A leucine projects from a helix of the target, a plant sulfotransferase, and side chains from two helices of a 93-residue minibinder gather around it.

Target sequence: MLIDDHFNPRPTDIIVATSPKCGTTWLRALVFSIINRNSFDFNNHPLSKANPRDLVHFLEAHIRGDRSTVSIDGLLSPRLLSTHLPYSLFPKCMTDDASSACRFVYICRDPKDVLVSKWHFANKLRPKELPPLPLEEAFELFSNGVSHYGPFWDHVLGYWKASGEWPKKVLCLKYEDVKEPSGCVRKVAEFLGVPFSPEEEKKWIVEEIVKLCSFESLSNQDVNKSDTRSGENPMSNSDFFRKGEVGDWVNHLSPQMSEILDKITEQKFQGTGFSFH

Starting binder: MSLEEKIQELLIKQGDLMVETFLELDDASDESMEETKETFQESIEIVKEDPNSTEEDVDKLAKEIEELLKSLIKGDTSALDKMEEKNKKLRSQ

Structure prediction before any mutation:
Amino acid sequence: MLIDDHFNPRPTDIIVATSPKCGTTWLRALVFSIINRNSFDFNNHPLSKANPRDLVHFLEAHIRGDRSTVSIDGLLSPRLLSTHLPYSLFPKCMTDDASSACRFVYICRDPKDVLVSKWHFANKLRPKELPPLPLEEAFELFSNGVSHYGPFWDHVLGYWKASGEWPKKVLCLKYEDVKEPSGCVRKVAEFLGVPFSPEEEKKWIVEEIVKLCSFESLSNQDVNKSDTRSGENPMSNSDFFRKGEVGDWVNHLSPQMSEILDKITEQKFQGTGFSFH
Amino acid sequence: MSLEEKIQELLIKQGDLMVETFLELDDASDESMEETKETFQESIEIVKEDPNSTEEDVDKLAKEIEELLKSLIKGDTSALDKMEEKNKKLRSQ
């Protein structure tokens, strides 16, 4: 389905794009914080009072009419919208028109960590009466491209190629980019056309945004408190901000599974200039 | 297919539909997901425990769960609320 029939893009729209389990909540909070940094005190911020998904609205819900209480047509520009849609499904007026000012901020993650994260999520929702979903079954589906938003590698490659062709329209972040969060914040702000001023740098505004958007801060806020999320695994923070260690996939994937996924990644991305590490 | 086999099929289908729905809703709260899961589990338990349950009752519940999840994607929680209320009434008898 082309979204042209259900979505009227504005030239100022900012699209936060992810494949599921690649850092969606963090990226929503980050983009919101950067764009609206002059509208709110950090001590009484909307992110302290609302889930990021309520501040950066899910585009698919609007297209299907699933969010009847909030229409994106009534939002003030720039609209901050999030999506899991592949880049190829967006209207050409957004993707192929240099005169359009709309922007895509995309984050991707190592497929080995994505698979393990999706597998944990599926088992969390699985009825207690059933045995856990075997990792081998999840692996077969994922590696063969059976995924809710199409093959994972094609999803990443679509946004990556777009970022190379249209570097002022599409910014691709890697999970590795967030290991130094202040640099990532500045990079996103510059890409969005709202770089930090020297005065803002002297006031530590970048560091306030980093703090506001940290996994600990987001998971501990009253409206974001679902102790089940923060209690999924205290080590799940390392899945978003890995440094010096291999991700959680090492604890679950066999060497054979890991090698197969790495080979698929290498083959799909050969000649593109992209790697997750 | 026996009643027990139909209930097993329903449990698998519920799990798959839950994953599909909540990946699409994109970070529904853990509390919301757990409440929905628990509501479905309670409805299934009521059908399992009723000696008068039939295969048709299981099929009807499967369809109710599927339609409820479709309504959640559209932002409508009324069907979930009704199922919760129905379960409470049946358990209080």

That leucine is target L125. Each variant below adds one or more swaps to the best design so far, the incumbent, and is compared with it. All structures and outcomes are computed predictions, and none has been measured in an experiment.

## Variant 1: L23P

The binder is changed by L23P, and predicted binding suffers badly. In the incumbent, L23 sits on the first helix and rests against target F121 and H148. With proline, no reliable bound arrangement emerges. Proline lacks both leucine's reach and the backbone NH that helices depend on, so it may disturb packing and local structure together.

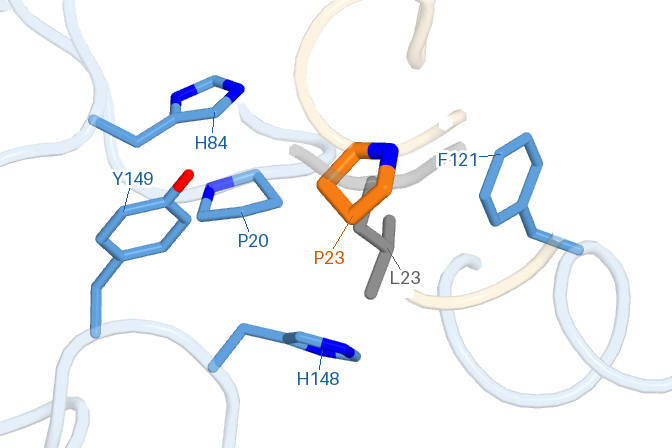
L23P near target F121 and H148, with the old side chain gray, the new one orange and target residues blue. In every panel, a dashed line is a polar contact in that particular model; the text goes by what most predictions agree on, which may be fewer bonds.

## Variant 2: M18E

M18E renders the binder far weaker in the prediction. Binder M18, also on the first helix, lies against target L125, while the variant cannot be placed with confidence. The likely cost is putting a charge, which prefers water, beside a greasy side chain.

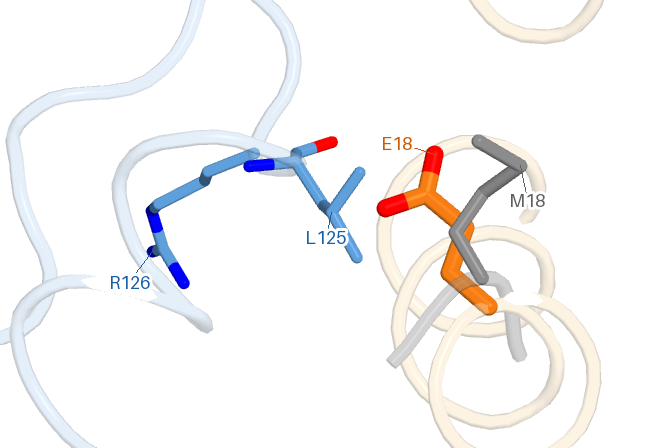
M18E near target L125 and R126, with the variant laid onto the earlier design's pose.

## Variant 3: G15S

As a result of G15S, predicted affinity increases. Glycine only grazes target L125 and P127, whereas serine settles against P127. Binder E31 also gains contact with target S226. A small side chain plausibly fills a gap, and replacing flexible glycine may steady the first helix. G15S is carried forward.

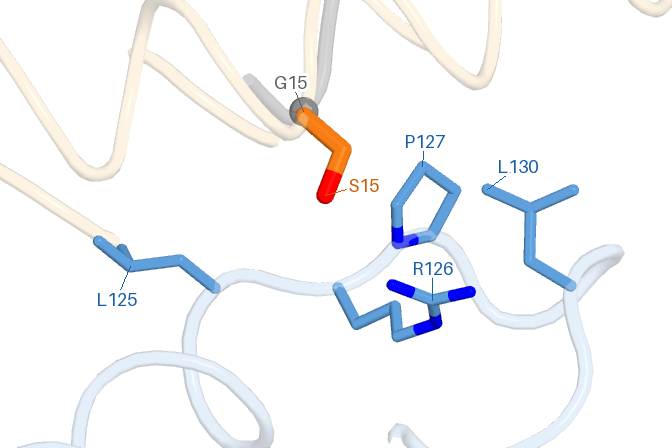
G15S beside target L125, R126, P127 and L130.

## Variant 4: K74M

The next swap is K74M, with no net effect on modelled binding. Lysine and methionine both touch target G65 from the binder's third helix, which suggests the charge matters little. New contacts elsewhere, from binder L25 to target R53 and binder D26 to the target K21 backbone, bring no clear advantage. The incumbent stays.

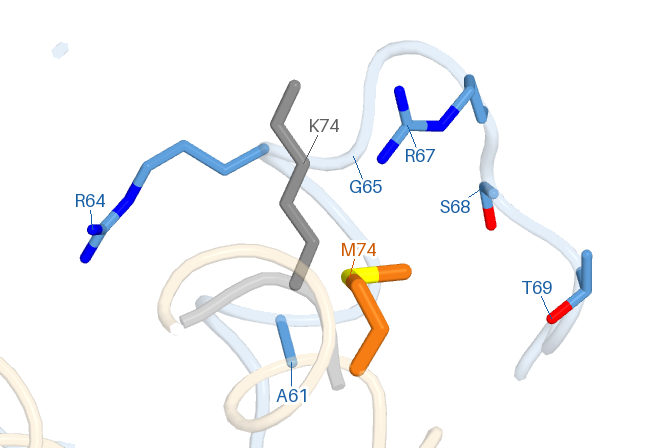
K74M near target A61, R64 and G65.

## Variant 5: V19A+D30Y+M33L+T77R

V19A+D30Y+M33L+T77R leaves the binder with much weaker expected binding. In the incumbent, V19 and M33 cover the target patch of F121, A122 and L125. Binder D30 forms a salt bridge with target K124, and T77 has no lasting contact. The variant finds no dependable fit. Altered packing and a lost charge pair are plausible causes, but no swap can be singled out.

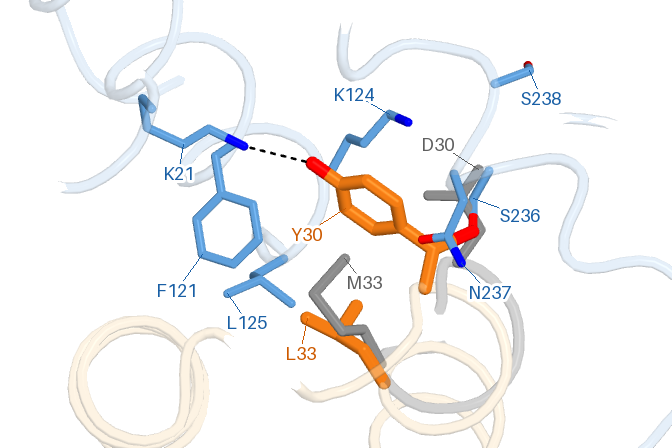
D30Y and M33L near target F121, K124 and L125.

## Variant 6: L23F

With L23F, computed affinity decreases. Phenylalanine keeps leucine's contacts with target P20, K21 and F121, reaches K118 and H148, and adds a backbone hydrogen bond to H84. Elsewhere, alongside some new packing, binder D26 stops resting on target H84 and binder E24 comes near the like-charged target E60. The larger ring may unsettle its neighbors, so touching more of the target need not help.

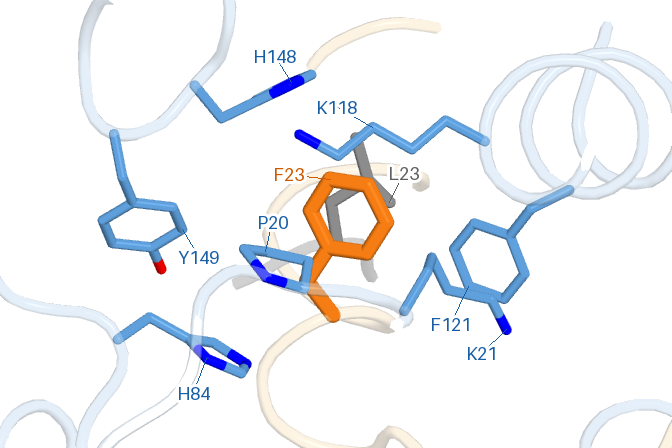
L23F among target P20, K21, K118, F121 and H148.

## Variant 7: E24K

The binder takes on E24K, and predicted binding is impaired. Late in the first helix, E24 forms a salt bridge with target R64, leans on F58 and hydrogen-bonds through its backbone to H84. Lysine merely brushes this area, and binder L23, D26 and E31 also lose contacts. Reversing the charge probably turns attraction to the arginine into repulsion.

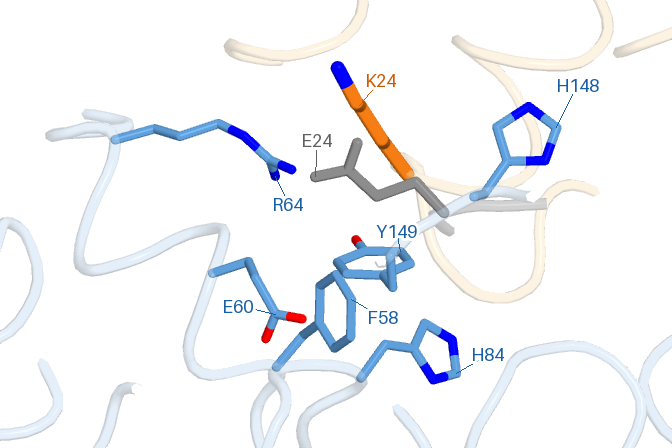
E24K near target F58, R64, H84 and Y149.

## Variant 8: M18L+D26E+A28V+Q41H

M18L+D26E+A28V+Q41H renders the binder stronger in the prediction. On the second helix, Q41 scarcely reaches the target, but H41 hydrogen-bonds to target E129. In the binder's loop, E26 keeps aspartate's contact with target P20 and hydrogen bond to T24, while trading a hydrogen bond with H84 for one with the K21 backbone. Binder positions 18 and 28 touch only lightly, before and after.

Nearby, binder E24 gains a hydrogen bond to target Y149, and binder L25 meets target F58. The new polar contacts may explain the gain, though the credit cannot be divided. All four swaps enter the incumbent.

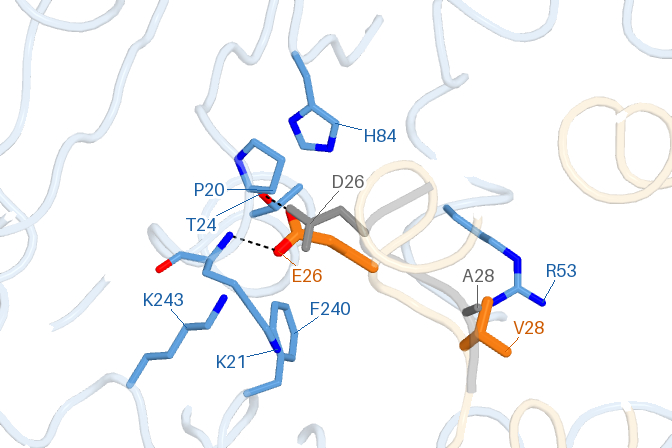
D26E and A28V near target P20, K21, T24, R53 and H84.

## Variant 9: I73R

After I73R, modelled affinity holds. Isoleucine on the third helix rests on target A61, whereas arginine sits near the positively charged target R64. Binder E24 and L25 also lose some packing. These changes look unfavorable, so the contacts do not explain the even result. The incumbent keeps I73.

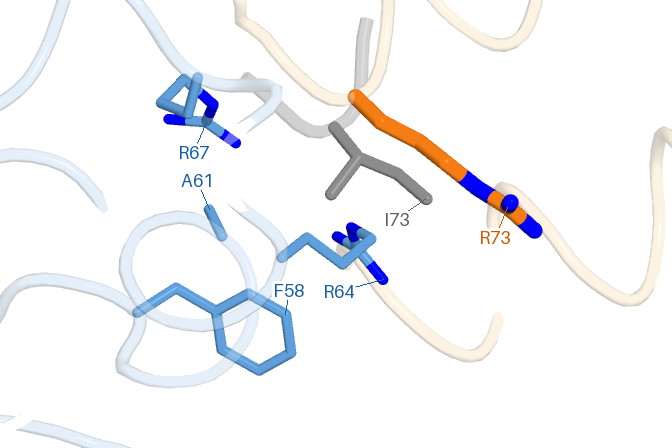
I73R near target A61, R64 and R67.

## Variant 10: L23V+V28Y+K37D+I73D

The binder is changed by L23V+V28Y+K37D+I73D, and a large predicted loss of binding follows. Incumbent K37 lies across target L125 and donates hydrogen bonds to the backbone of K124 and R126, which aspartate's side chain cannot do. L23V shortens a well-nestled side chain, V28Y adds bulk near target R53, and I73D puts a charge by target A61. No convincing complex forms, and any of these could contribute.

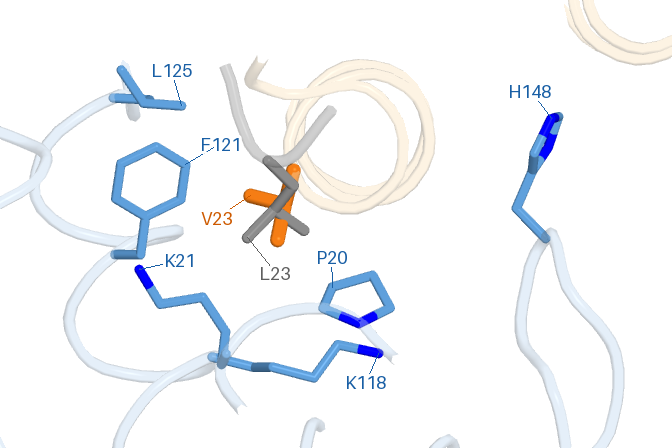
L23V among target P20, K21, F121 and H148.

## Variant 11: L25I

L25I makes the binder neither stronger nor weaker in the prediction. At the end of the first helix, leucine touches target F58. Isoleucine instead meets target R53 and makes a backbone hydrogen bond to R28. The exchange appears to balance out, and the swap is not kept.

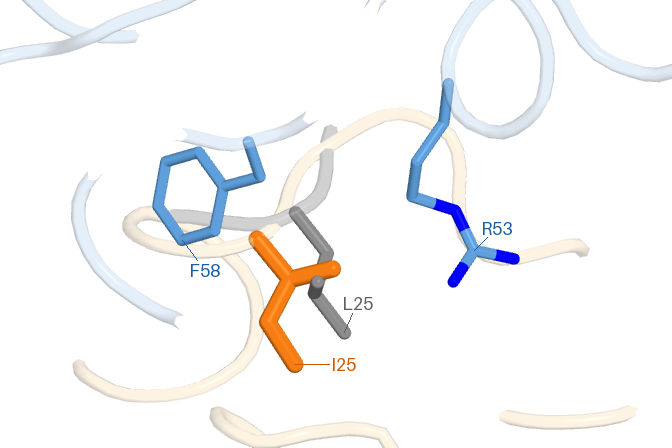
L25I near target R53 and F58.

## Variant 12: L18V+D30Y+E31T+M33W

As a result of L18V+D30Y+E31T+M33W, expected affinity falls sharply. Binder L18 and E31 make only glancing contact, but D30 pairs with target K124 and M33 fits against target F121 and L125. The variant has no trustworthy placement. As in variant 5, positions 30 and 33 change together, which casts suspicion on them without isolating either.

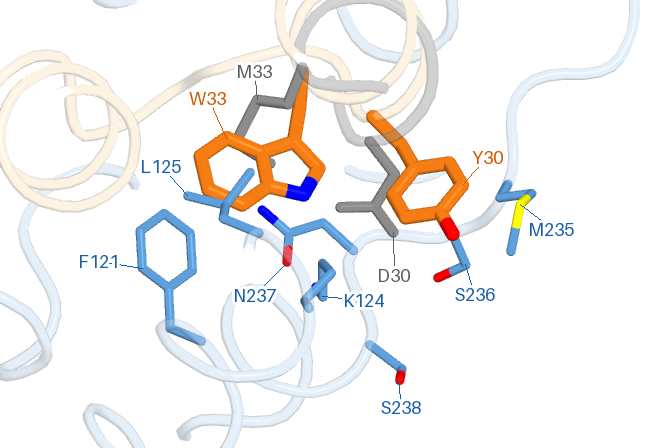
D30Y and M33W near target F121, K124, L125 and N237, with the variant laid onto the earlier design's pose.

## Variant 13: K74S

The binder receives K74S, and computed binding is essentially unchanged. Lysine lies against target G65, while the shorter serine only skims A61 and G65. Elsewhere, binder S29 meets target N233 and binder E35 pairs with target R229. Together with K74M, this suggests a tolerant position. The incumbent stays.

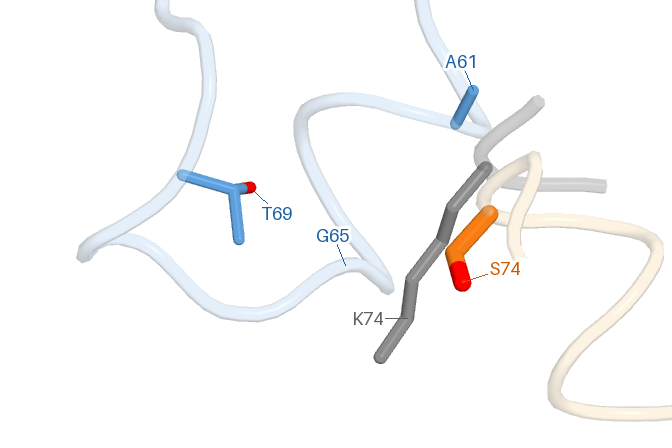
K74S near target A61, G65 and T69.

## Variant 14: L11A+L18I+E26D+E35R

L11A+L18I+E26D+E35R renders predicted binding far weaker. Binder L11 covers target P127, E129 and L130, a surface alanine is probably too small to span. E26D shortens the side chain that bonds to target K21 and T24, while binder L18 and E35 have little or no steady contact. Without a credible bound structure, the cause stays uncertain, especially as earlier incumbents accommodate D26.

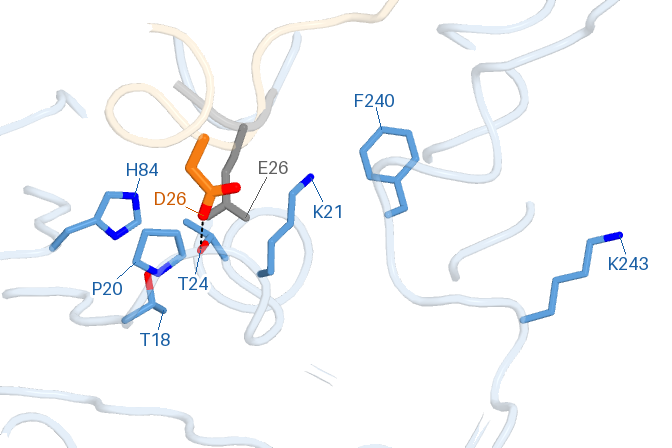
E26D near target P20, K21, T24 and H84.

## What the target favors

The best design is variant 8, which carries G15S+M18L+D26E+A28V+Q41H. Its interface is modelled with confidence, and it is predicted to bind far better than the starting binder.

Final binder: MSLEEKIQELLIKQSDLLVETFLELEDVSDESMEETKETFHESIEIVKEDPNSTEEDVDKLAKEIEELLKSLIKGDTSALDKMEEKNKKLRSQ

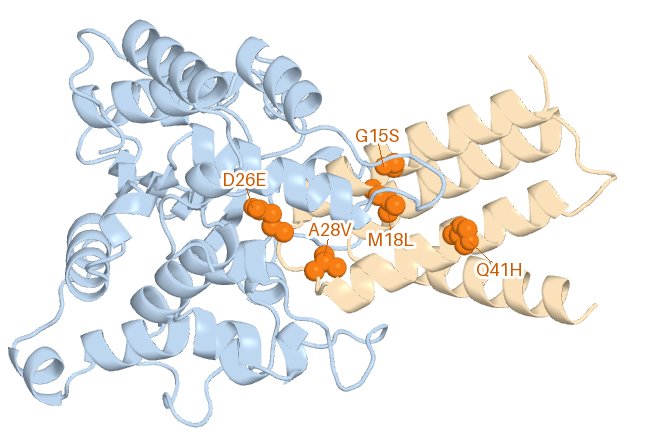
The final complex, with the target pale blue, the binder pale orange and side chains that differ from the start as orange spheres.

The predictions favor a hydrophobic face, with binder V19, F22 and M33 around target L125, and binder L11 and I12 on the loop bearing target L130. Position 23 does better with leucine than with proline or phenylalanine, and position 15 with serine than with glycine.

Around that face, they favor matched polar groups, most clearly an acid at binder position 24 opposite target R64. The best design also pairs binder D27 and D30 with target R28 and K124, and makes hydrogen bonds through binder E26, K37 and H41, though none of these is tested alone.

Binder positions 25, 73 and 74 tolerate the single swaps tried without improving. The predictions argue against proline at 23, an acid at 18, a positive charge at 24, and combinations that disturb the hydrophobic face and its polar neighbors at once.